The target is the phosphatase NudJ from Escherichia coli.

Target sequence: MFKPHVTVACVVHAEGKFLVVEETINGKALWNQPAGHLEADETLVEAAARELWEETGISAQPQHFIRMHQWIAPDKTPFLRFLFAIELEQICPTQPHDSDIDCCRWVSAEEILQASNLRSPLVAESIRCYQSGQRYPLEMIGDFNWPFTKGVI

Starting nanobody, numbered sequentially along its chain: EVKLVESGGGLVQPGGSLRLSCAASGRTSGIFVTGWYRQTPGKQRDLVAGIFSGGRTAYGDSVKGRFTISRDNTKNTVYLQMNSLKPEDTAVYYCAAIFLNTGRTSTIEYWGQGTQVTVSS

Folding the sequences together gives this model.
């Protein structure tokens, strides 16, 4: 059975800067958007809010959908990557709770687009998608609650 | 419209244990994450532990391996089991329930009034 990985990622913007998470992989510090896999018993928006909180400590959620990228990683793993926009009123402190995250940084679009230490080309692509100015309502990604009712706590 | 009541704090010696409880009442359906935060005077509240609606847990680095968050849905109560306590764990511990705010970036947060934990020899 073919089962692509489903991931979420957030372009988080405040005061002209973008939030990246820094993770050391094979001795090299690499930048990514706050991102991770969709898990059981959550929607894509909930996953985006959860990954943001886990990797950065920020309590926020997407207002807009930007784009879904269908892609195949170098190891041949197939992905569906859902990209969201999060607009914050101000730059805020970060506190990663995922031990894999070294730190978070607020950087300009130019710094990302010129960086040689991106986790993948999708990091820069996500900034370009954001800069195109198109925003889609979250309703494009429907939440259908049947046959199960969402749990509480 | 959610009320949170913390209990279980107190004075304990280093190496000791405490179990904090956070009882929720009111409209508790739809809570995204219930968490424990702590605050020392003059500092911002730091995340200690959280439990998401789907059951995933998260911990602050300084408490990983020592603290365990759990939930009893029949009692609408979230627990924080605190083991191997250190003087650095001395703080007021607050329970928070966080809801996603449909159509907005901001979340809706409800906070308890806090319970004091003091770790001293």
């Amino acid at each position: 059975m073919f089962k692509p990985h489903v991931t979420v990622a957030c372009v988080v913007h405040a005061e002209g800067k973008f939030l990246v998470v820094e993770e050391t992989i094979n001795g090299k510090a690499l930048w990514n958007q706050p991102a991770g896999h969709l898990e059981a018993d959550e929607t894509l928006v909930e996953a985006a809010a959860r990954e943001l909180w886990e990797e950065t400590g920020i309590s926020a959620q997407p207002q807009h959908f930007i784009r879904m990228h269908q892609w195949i990683a170098p190891d041949k793993t197939p992905f569906l990557r859902f990209l969201f926009a999060i607009e914050l009123e101000q730059i805020c402190p970060t506190q990663p709770h995922d031990s894999d995250i070294d730190c978070c940084r607020w950087v300009s679009a130019e710094e990302i687009l010129q960086a040689s230490n991106l986790r993948s080309p999708l990091v820069a692509e996500s900034i370009r998608c954001y800069q195109s100015g198109q925003r889609y309502p979250l309703e494009m990604i429907g939440d259908f609650n049947w046959p199960f009712t969402k749990g509480v706590i | 419209e959610v009320k949170l009541v913390e209990s279980g704090g107190g004075l304990v010696q280093p190496g000791g244990s405490l179990r904090l409880s956070c009882a929720a009442s009111g409209r508790t359906s739809g809570i995204f994450v219930t968490g424990w935060y702590r605050q020392t005077p003059g500092k911002q509240r730091d995340l200690v532990a959280g439990i998401f609606s789907g059951g995933r847990t998260a911990y602050g680095d300084s408490v990983k391996g020592r603290f365990t968050i759990s939930r009893d849905n029949t009692k609408n109560t979230v627990y924080l089991q605190m083991n191997s306590l250190k003087p650095e764990d001395t703080a007021v511990y607050y329970c928070a329930a966080i809801f996603l705010n449909t159509g907005r970036t901001s979340t809706i947060e409800y906070w308890g009034q806090g319970t004091q934990v003091t770790v001293s020899s």

All structures and binding outcomes described here are computed predictions, and none has been measured.

## Mutant 1: N101T and T107N

The substitutions N101T and T107N, both in the binder's CDR3, are together predicted to boost binding greatly. N101 only grazes target Q61, whereas T101 forms backbone-to-backbone hydrogen bonds with target S59 and Q61. T107 rests against target S59, which N107 hardly reaches.

The nanobody also shifts on the target. Binder V33 and Y37 now meet target W53 and H97, respectively, and the backbone of binder R45 bonds to target Q95. In exchange, binder R56 loses its salt bridge to target E54, and binder A58 and L100 lose their packing against target W53 and Q61. Backbone pairing may help anchor CDR3, but neither substitution can be credited alone. The double mutant becomes the parent sequence, the best design so far and the basis for further changes.

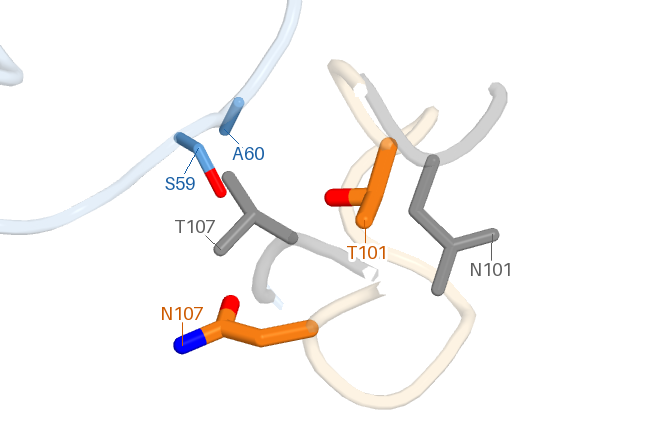
N101T and T107N near target S59 and A60, with the old binder laid onto the new pose, old side chains in gray, new ones in orange and target residues in blue. These views use one predicted model apiece and draw its polar contacts as dashes; the discussion ignores those that don't recur across predictions.

## Mutant 2: G103E

G103E, in CDR3, scores below the parent sequence. The glycine backbone hydrogen-bonds to the backbone of target E89, while glutamate makes no lasting target contact. Its negative charge may be unwelcome near E89, or the loop may need glycine's flexibility. Binder D46 gains a hydrogen bond to target Q95, and binder L100 and T102 settle against target Q61, but these do not compensate. G103 is retained.

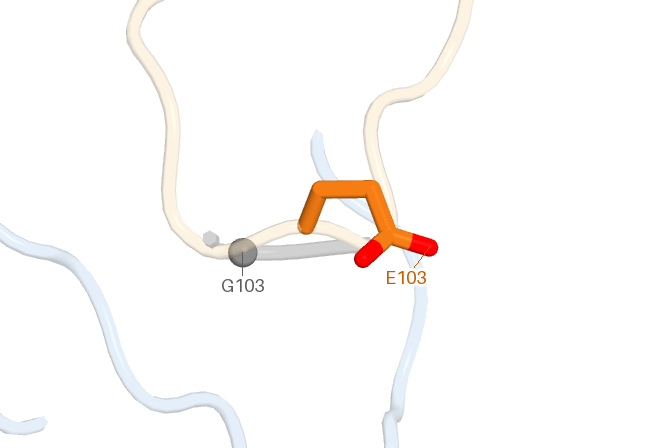
G103E, with the old binder laid onto the new pose and no target residue near enough to be drawn.

## Mutant 3: F52Y

In CDR2, F52Y is predicted to be beneficial. Phenylalanine lies against R50 and W53 on a target helix. Tyrosine keeps this packing and also contacts target E54, forming a hydrogen bond with it. The likely advantage is that the ring is preserved while the added hydroxyl finds a carboxylate partner. Binder framework residues Q44 and D46 also gain contacts with target Q95. Y52 joins the parent sequence.

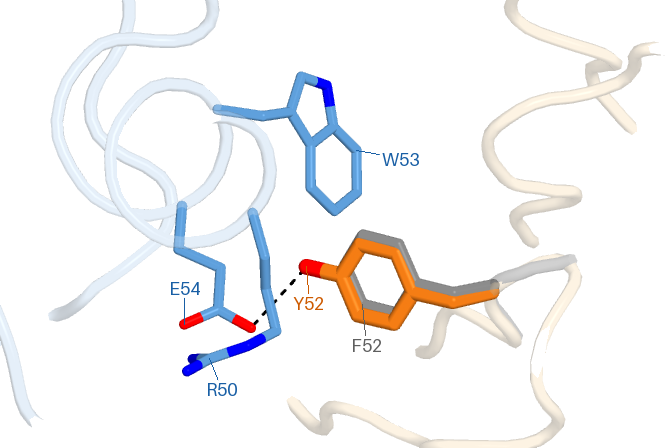
F52Y beside target R50, W53 and E54.

## Mutant 4: L100S

The CDR3 substitution L100S is predicted to diminish binding sharply. In the current parent sequence, leucine nestles against target A49, S59, A60 and Q61. With serine, the nanobody cannot be placed reliably on the target. A small polar side chain probably leaves this surface poorly covered, and L100 stays.

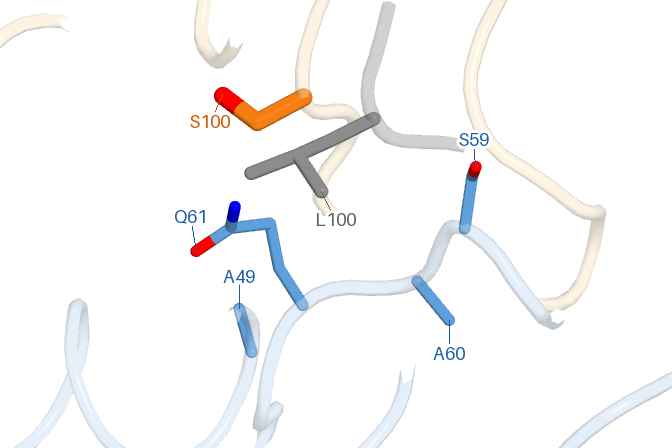
L100S with target A49, S59, A60 and Q61.

## Mutant 5: F32M and R104S

Combining F32M in CDR1 with R104S in CDR3 gives a mutant that scores far below the parent sequence. F32 presses against target A49, R50, W53 and S59, whereas R104 only brushes target L88 and E89. The mutant yields no dependable model of the complex. Loss of the well-packed ring is the more plausible cause, although the paired change cannot establish this. Neither substitution is kept.

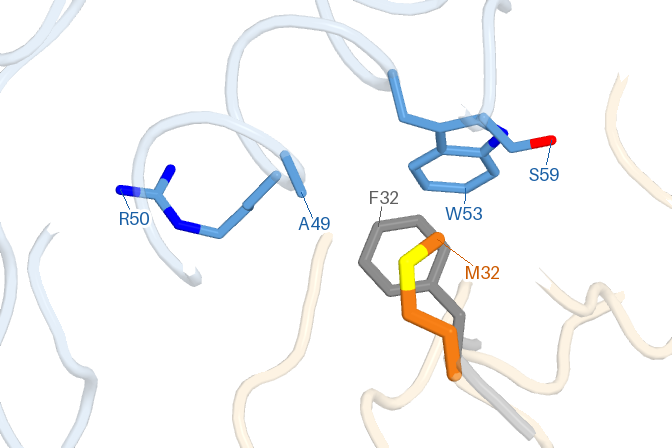
F32M, with the mutant laid onto the earlier pose, beside target A49, R50, W53 and S59.

## Mutant 6: F32N

On its own, F32N is predicted to be strongly deleterious. A short polar amide replaces the ring that covers target A49, R50, W53 and S59, and the binding mode becomes uncertain. Because binder R104 is unchanged, this result shows that position 32 matters in itself, probably for its broad nonpolar surface. The parent sequence keeps F32.

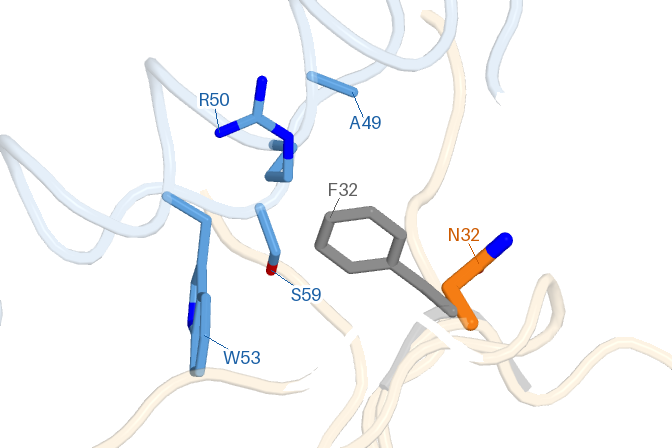
F32N, with the mutant laid onto the earlier pose, near target A49, R50, W53 and S59.

## Mutant 7: R56H

R56H, in CDR2, is predicted to diminish binding greatly. Arginine lies along target E39 and R50, hydrogen-bonds to the backbone of target A40 and forms a salt bridge with target E42. Histidine keeps the packing but loses these polar interactions, and binder Q44, R45 and D46 lose contact with target Q95. Histidine is shorter and mostly uncharged, so arginine's reach and charge appear to outweigh any repulsion from target R50. R56 remains.

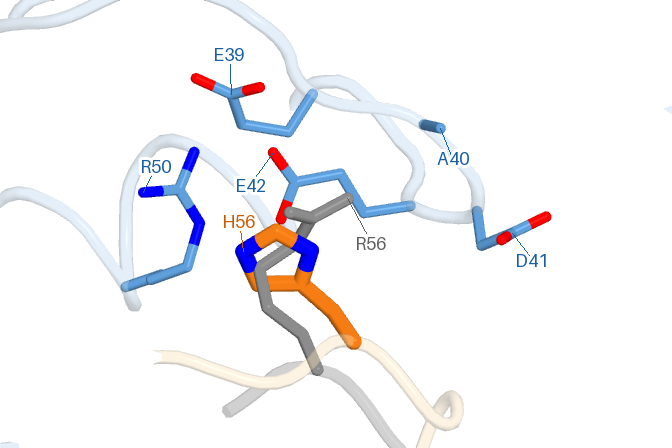
R56H with target E39, A40, D41, E42 and R50.

## Mutant 8: T105L

With T105L in CDR3, the nanobody scores far below the parent sequence. Threonine makes only glancing contact with target E89, and leucine does likewise with target L88. Elsewhere, binder Q44 and D46 lose their contacts with target Q95. These modest differences do not readily explain so large an effect. T105 is retained.

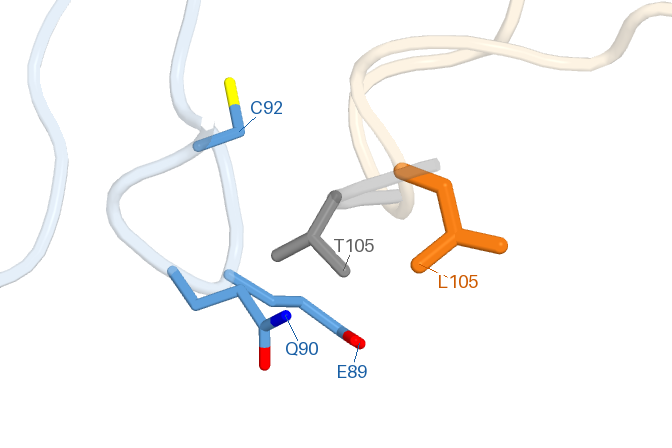
T105L near target E89, Q90 and C92.

## Mutant 9: L100Q

The substitution L100Q in CDR3 is predicted to be highly deleterious. Where leucine fits against target A49, S59, A60 and Q61, glutamine gives no trustworthy bound arrangement. Glutamine is much closer to leucine in size than serine is, which suggests that the site needs nonpolar character as well as bulk. The parent sequence is unchanged.

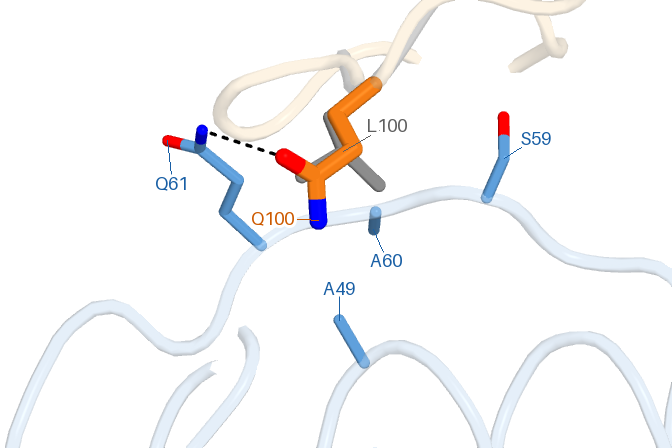
L100Q beside target A49, S59, A60 and Q61.

## Mutant 10: R56Y

The CDR2 mutant R56Y scores far below the parent sequence. Its placement on the target is too uncertain for new contacts to be assigned. Tyrosine is large and can donate a hydrogen bond, but it cannot reproduce arginine's salt bridge with target E42. As with histidine, a ring seems a poor substitute for a flexible cation beside this acidic loop, and R56 is kept.

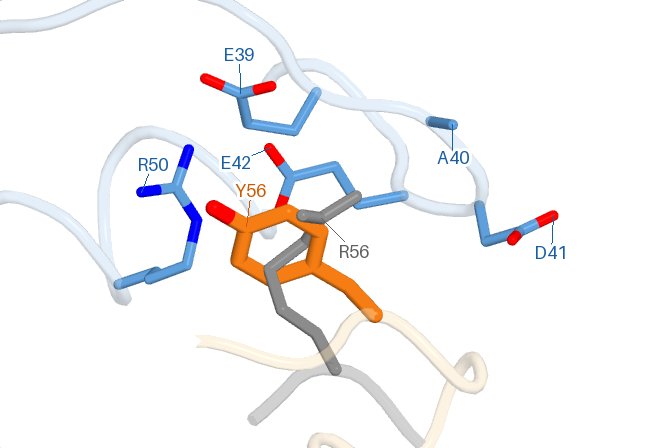
R56Y near target E39, A40, D41, E42 and R50.

## Mutant 11: F32L and R104K

Together, F32L in CDR1 and R104K in CDR3 are predicted to diminish binding severely. No well-defined complex emerges, although both changes are conservative. Lysine preserves the charge of a peripheral arginine, while leucine stays hydrophobic but lacks the flat ring that meets target R50 and W53. The substitutions are not separated here, but all the variants at position 32 are consistent with a need for that ring. Both changes are discarded.

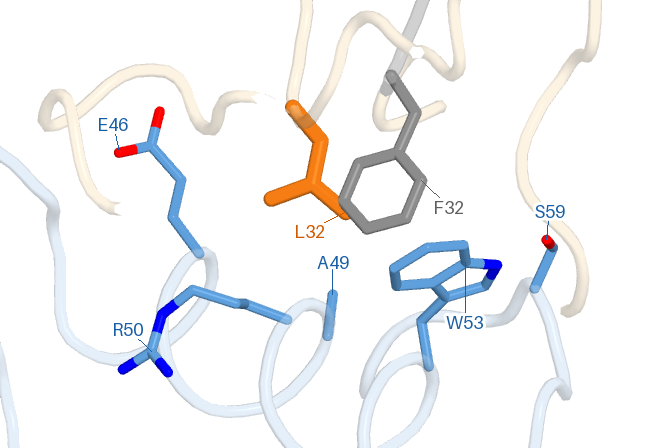
F32L with target E46, A49, R50, W53 and S59.

## Mutant 12: L100W

L100W, in CDR3, is predicted to be strongly deleterious. Leucine's fit against target A49, S59, A60 and Q61 gives way to an unresolved binding mode. Tryptophan offers ample nonpolar surface but is probably too bulky. Taken with serine and glutamine, it points to a site that selects for both size and hydrophobicity. L100 stays.

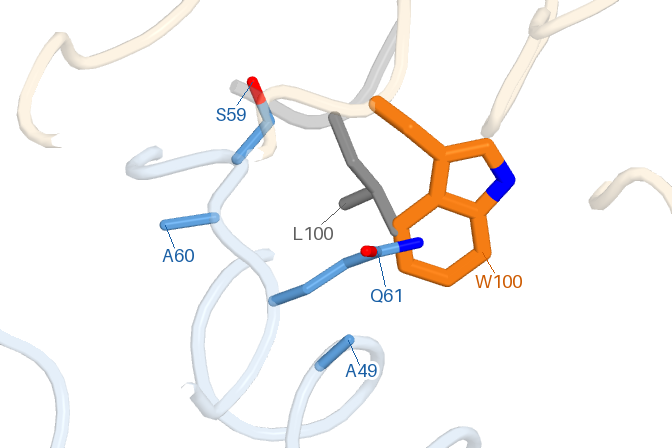
L100W near target A49, S59, A60 and Q61.

## Mutant 13: A58I

The CDR2 substitution A58I is predicted to boost binding. Alanine scarcely reaches target E54, whereas isoleucine packs against it. The larger side chain probably fills a gap beside the helix, since even a charged residue such as glutamate offers methylene groups for nonpolar contact. I58 is carried into the parent sequence.

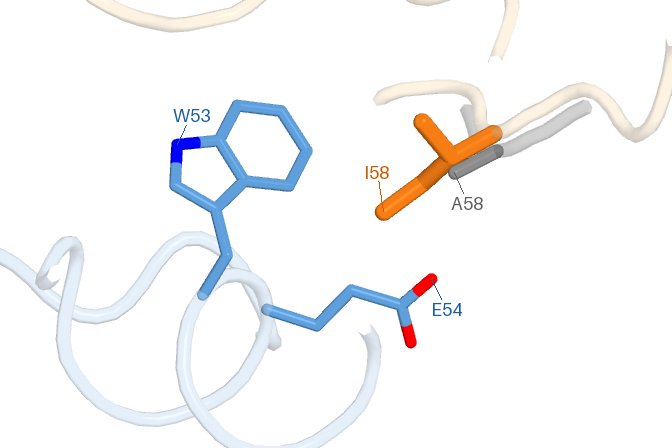
A58I beside target W53 and E54.

## Mutant 14: Y52F and G103H

Pairing Y52F in CDR2 with G103H in CDR3 is predicted to be deleterious. F52 still lies against target R50, W53 and E54 but loses the hydrogen bond to E54. H103 trades glycine's backbone bond with target E89 for packing and a hydrogen bond with target Q63. Binder F32 gains contact with target S59, while binder Y37 and Q44 part from target H97 and Q95. In light of mutants 2 and 3, either substitution could contribute, and neither is kept.

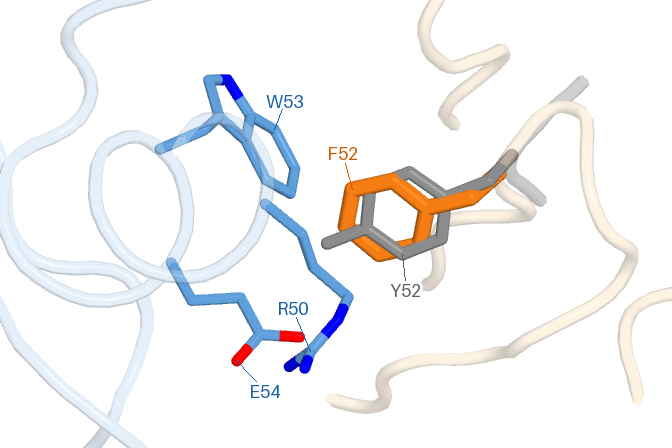
Y52F with target R50, W53 and E54.

## Mutant 15: I98Y

In CDR3, I98Y is predicted to be roughly neutral. Isoleucine rests on target W53, and tyrosine keeps that contact while extending to target S59. Binder F32 also gains packing against S59, and binder Y37 forms a hydrogen bond with target H97. Added contacts therefore need not improve predicted binding. The parent sequence retains I98.

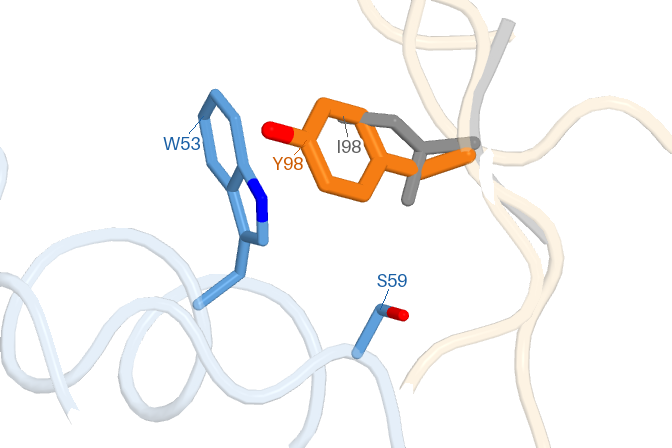
I98Y beside target W53 and S59.

## The resulting design

The best design is mutant 13, which carries F52Y, A58I, N101T and T107N. It scores far above the starting nanobody, and its interface is predicted with confidence.

Final sequence: EVKLVESGGGLVQPGGSLRLSCAASGRTSGIFVTGWYRQTPGKQRDLVAGIYSGGRTIYGDSVKGRFTISRDNTKNTVYLQMNSLKPEDTAVYYCAAIFLTTGRTSNIEYWGQGTQVTVSS

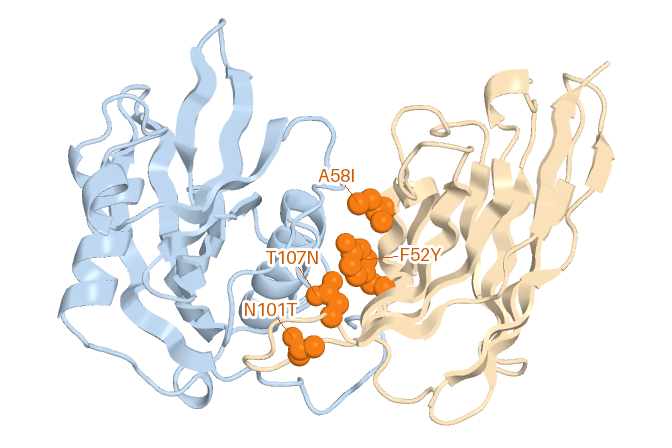
The whole final complex, with the target in pale blue, the binder in pale orange and side chains that differ from the start as orange spheres.

The predictions favor a binder that covers the NudJ helix bearing A49, R50, W53 and E54 with aromatic and aliphatic side chains. On the binder, this means phenylalanine at 32, tyrosine at 52 to hydrogen-bond with target E54, and isoleucine at 58 to pack against it. Binder V33, L47 and I98 also surround target W53, with tyrosine tolerated at 98. Position 56 favors the long, positive arginine beside the target's acidic loop from E39 to E42, while framework residues meet target Q95, H97 and S99.

In CDR3, the predictions favor a medium-sized hydrophobic leucine at 100, the T101 and N107 pair beside target S59 and Q61, and glycine at 103 for backbone pairing with target E89. They argue against removing the ring at 32, placing histidine or tyrosine at 56, putting a polar or oversized residue at 100, and introducing glutamate at 103 or leucine at 105.